Substitutions in a nanobody designed against a DUF4160 domain-containing protein

The target was a DUF4160 domain-containing protein from Gammaproteobacteria: MPSISMFYGLIVYMYFRDNRQHKLPHIHVRYQDEEVVVSISDGDVLEGRIPPAKMKLLQAWIELHKEELVADWALAATGEQPYKIEPLR

The starting binder was a nanobody: QVQLVESGGGMVQPGGSLRLSCAASGFTISDYFMSWVRRAPGKGPEWVSTIRDSSKRVNYADSVKGRFTISRDNAKNTLYLQMNSLKPEDTALYYCAASSIETDTVHWGQGTQVTVSS

The site was largely helical, with acidic target residues Glu63, Glu67 and Glu68 beside a nonpolar surface formed by Val70, Trp73, Ala74 and Leu75. The binder's CDR2 loop faced the acidic end, its framework lay along the helix, and CDR3 reached toward target loop residues Pro25 and Ser41. Numbering is sequential along each chain. All structures were computed, and the binding effects estimated from them have not been tested experimentally.

The first mutant combined S99R and S100G in CDR3, where Ser99 rested against target Trp73 and Ser100 only grazed it. It was predicted to bind far worse than the starting design, which remained the parent sequence. No reliable binding mode emerged, perhaps because arginine suited the nonpolar surface poorly or glycine loosened the loop.

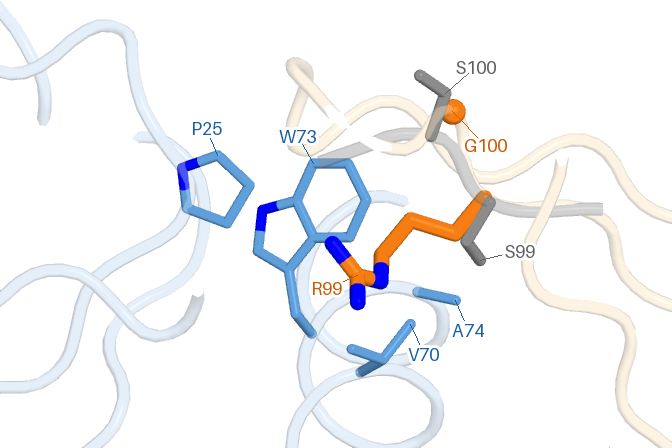
S99R and S100G near target Val70, Trp73 and Ala74, with old side chains gray, new ones orange and target residues blue. Here and below, any dashes link polar atoms that lie close in one sampled model; the description keeps to bonds found in a majority of the models.

R57Y and S99L replaced an arginine that formed salt bridges with target Glu63 and Glu67, and the serine beside target Trp73. Predicted binding was about the same, and neither was kept. Tyr57 retained only packing against target Glu67, while Leu99 reached target Val70, Trp73 and Ala74. Added nonpolar contact may have offset the lost charge pairing.

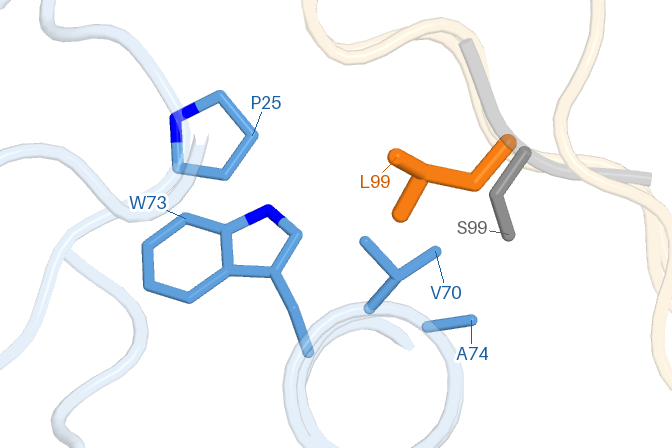
S99L with target Val70, Trp73 and Ala74.

N59Y and S100Q changed Asn59, which lay against target Glu67, and Ser100, at the edge of target Trp73. This mutant underperformed heavily in silico. It could not be placed confidently, so no contacts were available to explain the loss.

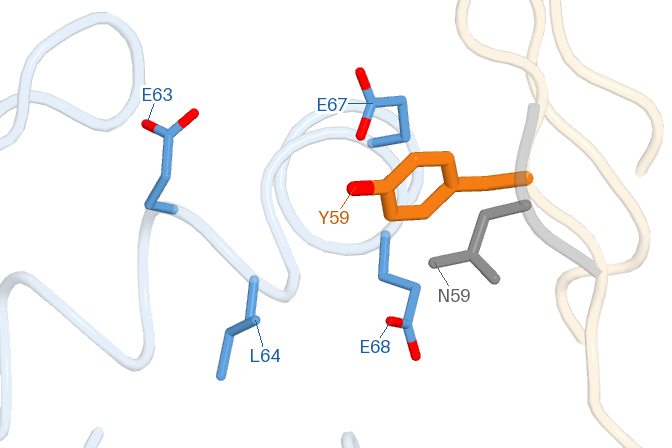
N59Y with target Glu63, Glu67 and Glu68.

D104P removed a CDR3 aspartate that leaned on target Trp73. The mutant roughly matched the parent sequence in silico and was set aside. Pro104 only brushed the target; binder Val106 gained contact with target Ala77, while binder Ser99 and Ile101 drew away from target Trp73. These shifts may have cancelled out.

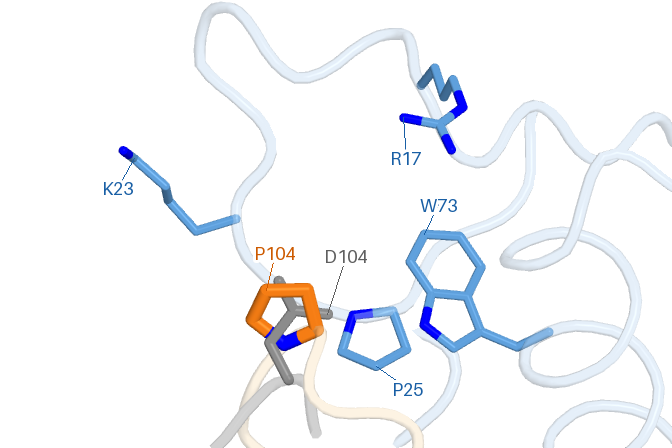
D104P with target Lys23, Pro25 and Trp73.

V106L lengthened a CDR3 side chain seated on target Trp73 and Ala74. The mutant was predicted to bind worse and had no dependable docked structure. Since both residues are nonpolar, shape probably mattered, with valine branching closer to the backbone than leucine.

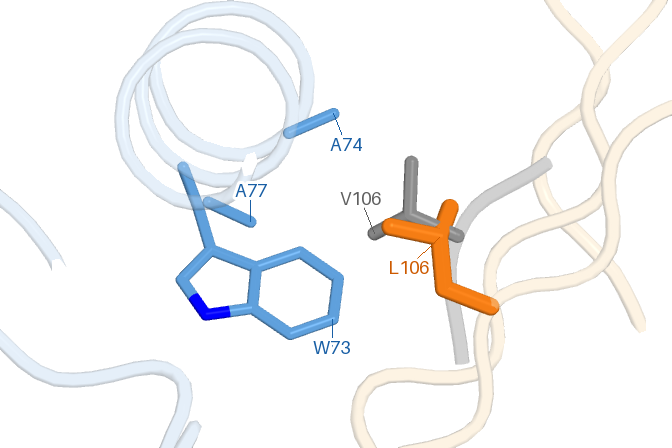
V106L with target Trp73, Ala74 and Ala77.

N59Y was next made alone, at the asparagine touching target Glu67. It was predicted to bind far worse, with no settled orientation on the target. This substitution was therefore damaging without S100Q, possibly because the aromatic ring was too bulky so near the helix.

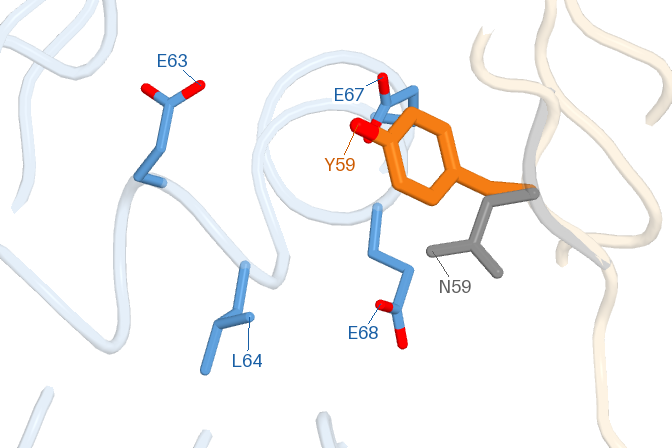
N59Y beside target Leu64, Glu67 and Glu68.

S99Q put a longer polar side chain in place of the serine against target Trp73. The mutant underperformed by a wide margin in silico and gave no trustworthy complex. Burying an amide on this nonpolar surface may have left its hydrogen-bonding groups unsatisfied.

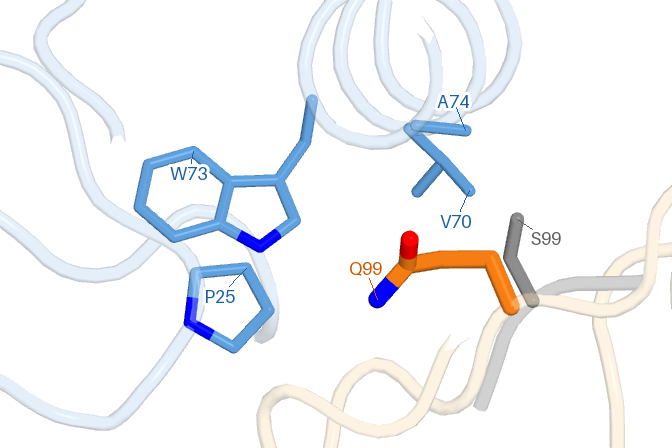
S99Q with target Val70, Trp73 and Ala74.

S99Y introduced an aromatic ring at the same contact with target Trp73. Predicted binding was worse than for the parent sequence, though the drop was smaller than with glutamine. The placement was again uncertain; tyrosine offered nonpolar surface but may have been too large.

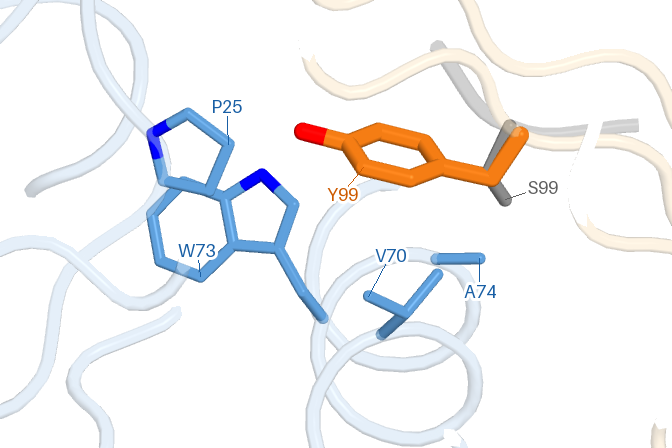
S99Y with target Val70, Trp73 and Ala74.

N59E and V106I altered the asparagine on target Glu67 and the valine on target Trp73 and Ala74. The pair made little difference in silico and was not retained. Glu59 still touched target Glu67 despite their like charges, and Ile106 preserved the valine's contacts. Isoleucine shares valine's branching near the backbone, which may explain why it was tolerated here when leucine alone was not.

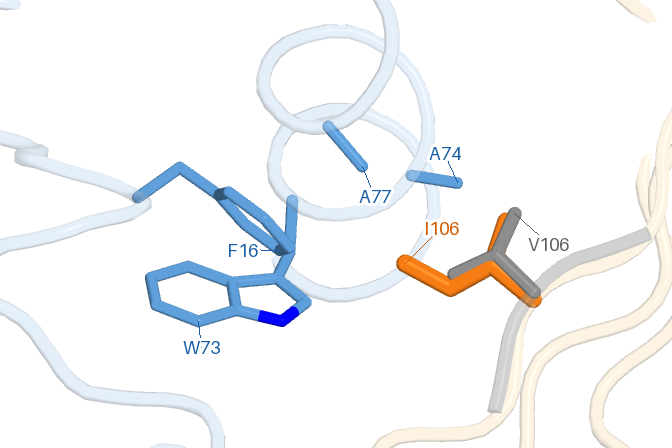
V106I with target Trp73, Ala74 and Ala77.

F33E and D104Y replaced the CDR1 phenylalanine lying across target Lys66 and Val70, and the aspartate next to target Trp73. The mutant was predicted to bind far worse, and its position on the target was unresolved. Exchanging a ring for a charge beside target Val70 was a plausible cause, although the tyrosine could also have contributed.

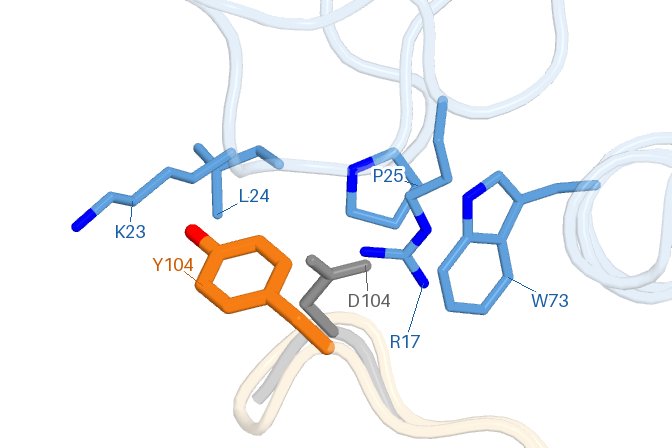
D104Y with target Lys23, Pro25 and Trp73.

S99V and I101L changed the serine on target Trp73 and an isoleucine contacting target Pro25, Ser41, Val70 and Trp73. This mutant outperformed the starting design in silico and became the parent sequence. Val99 settled against target Val70 and Ala74, and Leu101 against target Pro25, Ile40, Ser41 and Val70. Both left target Trp73, which gained a hydrogen bond with binder Asp104. Compact aliphatic side chains appeared to suit this surface, though neither substitution was tested alone.

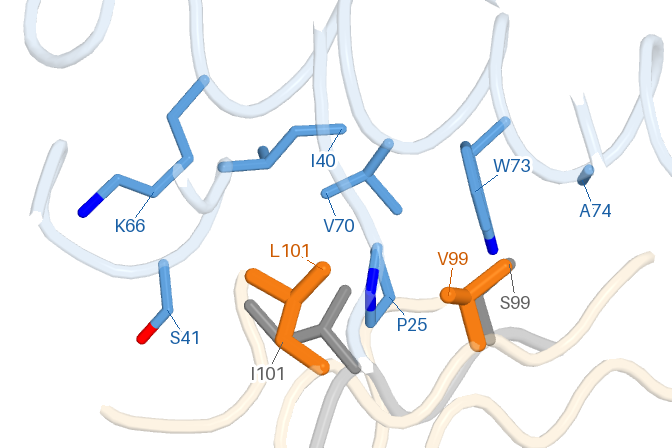
S99V and I101L with target Pro25, Ile40, Ser41, Val70 and Ala74.

T50K and L101N replaced a CDR2 threonine hydrogen-bonded to the backbone of target Glu67, and the new leucine by target Pro25 and Val70. Predicted binding was far worse, and no convincing complex formed. Lysine may have been too long for the threonine's place despite the acidic surroundings, or asparagine too polar for the leucine's.

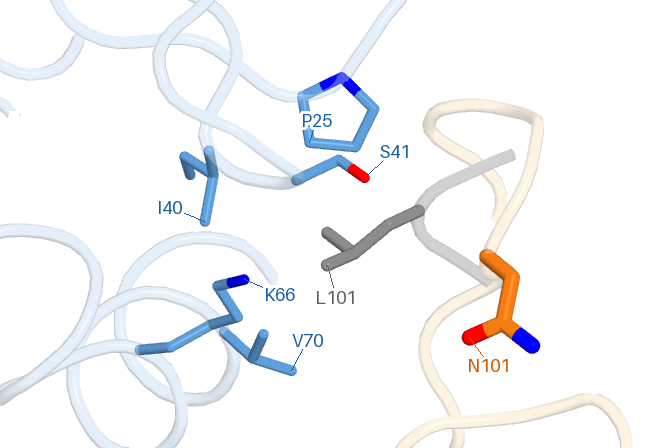
L101N with target Pro25, Ile40, Ser41 and Val70.

F33W enlarged the ring that now contacted target Lys66, Glu67 and Val70. The mutant was predicted to bind better and was carried forward as the parent sequence. Trp33 touched the same residues, and some packing elsewhere was lost, so the contacts alone did not explain the gain. The broader ring may have covered this part of the helix more fully.

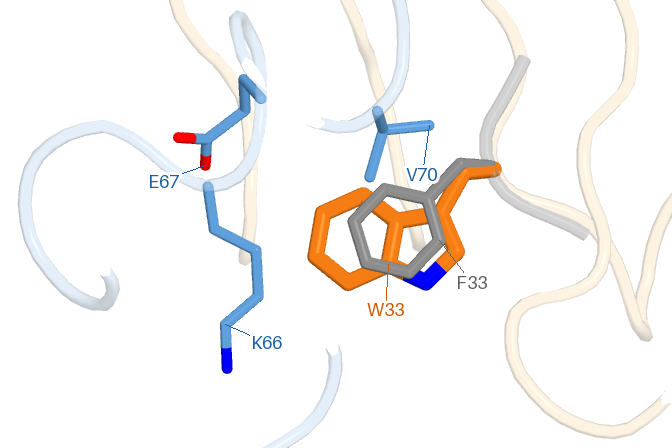
F33W with target Lys66, Glu67 and Val70.

T50H and L101V altered the threonine bonded to target Glu67 and the leucine against target Pro25, Ser41 and Val70. The pair greatly underperformed the parent sequence in silico and yielded no reliable arrangement. Histidine may have disrupted the backbone hydrogen bond, or valine may have been too short to reach the target loops.

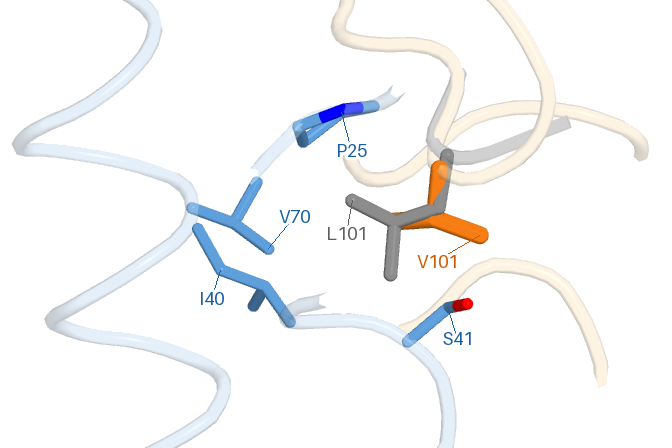
L101V with target Pro25, Ser41 and Val70.

W33V and D104W replaced the tryptophan across target Lys66, Glu67 and Val70, and the aspartate now touching target Lys23. The mutant was predicted to bind far worse. Val33 reached only target Val70, and binder Thr50 and Arg57 lost their hydrogen bonds to the target backbone. Trp104 spread over target Pro25, Ser41, Val70 and Trp73, but either failed to compensate or itself displaced the binder.

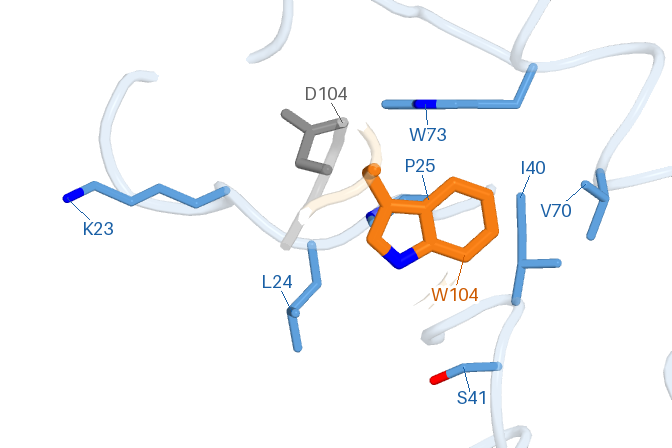
D104W with target Pro25, Ser41, Val70 and Trp73.

V58A and D104P changed a CDR2 valine that skimmed target Glu67 and the aspartate on target Lys23. This mutant outperformed the parent sequence in silico and replaced it. Ala58 made no persistent contact, and Pro104 stayed against target Lys23. Binder Arg52 regained salt bridges with target Glu63 and Glu67 while nearing the like charge of target Lys66, and binder Arg57 lost its backbone hydrogen bond. The benefit was probably indirect. Because D104P had been neutral earlier, it could have come from V58A, from the pair, or from proline in the changed background.

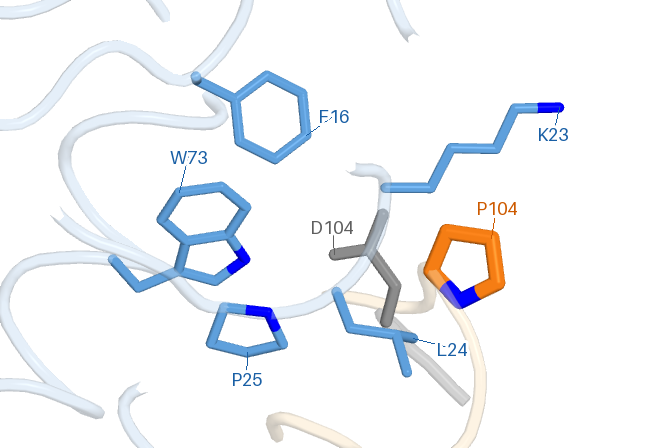
D104P beside target Phe16, Lys23, Pro25 and Trp73.

N59T and L101Y replaced the asparagine on target Glu67 and the leucine on target Pro25 and Ser41. Predicted binding was far worse, and both were discarded. Thr59 still met target Glu67, but Tyr101 kept only target Ser41, and binder Trp47 lost contact with target Glu67. A poorly fitting ring was one explanation, though the threonine could not be ruled out.

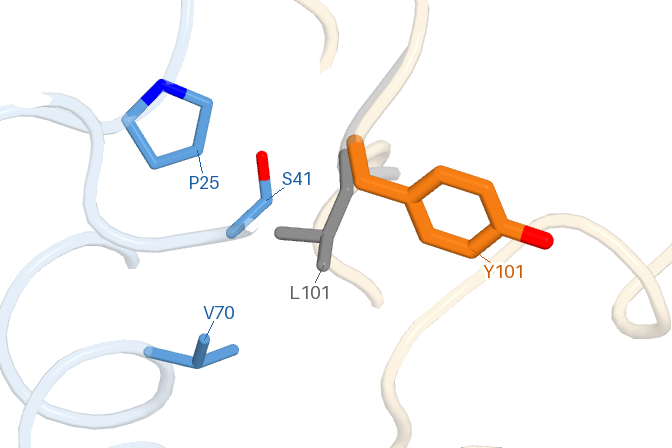
L101Y with target Pro25, Ser41 and Val70.

The best design carried F33W, V58A, S99V, I101L and D104P, had a confidently modeled interface, and was predicted to bind far better than the start: QVQLVESGGGMVQPGGSLRLSCAASGFTISDYWMSWVRRAPGKGPEWVSTIRDSSKRANYADSVKGRFTISRDNAKNTLYLQMNSLKPEDTALYYCAAVSLETPTVHWGQGTQVTVSS

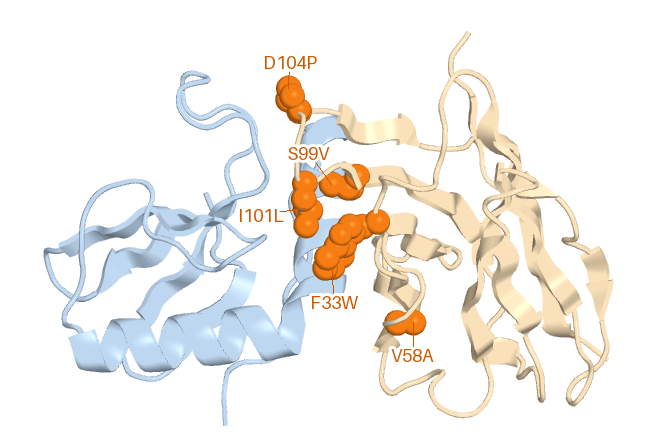
The final complex, with the target pale blue, the binder pale orange and side chains that differ from the start as orange spheres.

Overall, the predictions favored a large aromatic residue at binder position 33, over target Lys66, Glu67 and Val70, and modestly sized aliphatic residues in CDR3. These were valine at 99 against target Val70 and Ala74, leucine at 101 against target Pro25 and Ser41, and valine or possibly isoleucine at 106 against target Ala74. Proline was accommodated at 104. At the acidic end, the best model retained binder Arg52 and Arg57 for salt bridges and the small polar Thr50 and Asn59 against target Glu67. Framework residues Arg39, Pro45, Trp47 and Trp108 also carried the interface but were never varied.

Single substitutions in the binder argued against tyrosine at 59, glutamine or tyrosine at 99, and leucine at 106. With less certainty, because the evidence came from pairs, the predictions also disfavored losing the ring at 33, enlarging 50, arginine at 99, a polar, shorter or aromatic residue at 101, and aromatic residues at 104.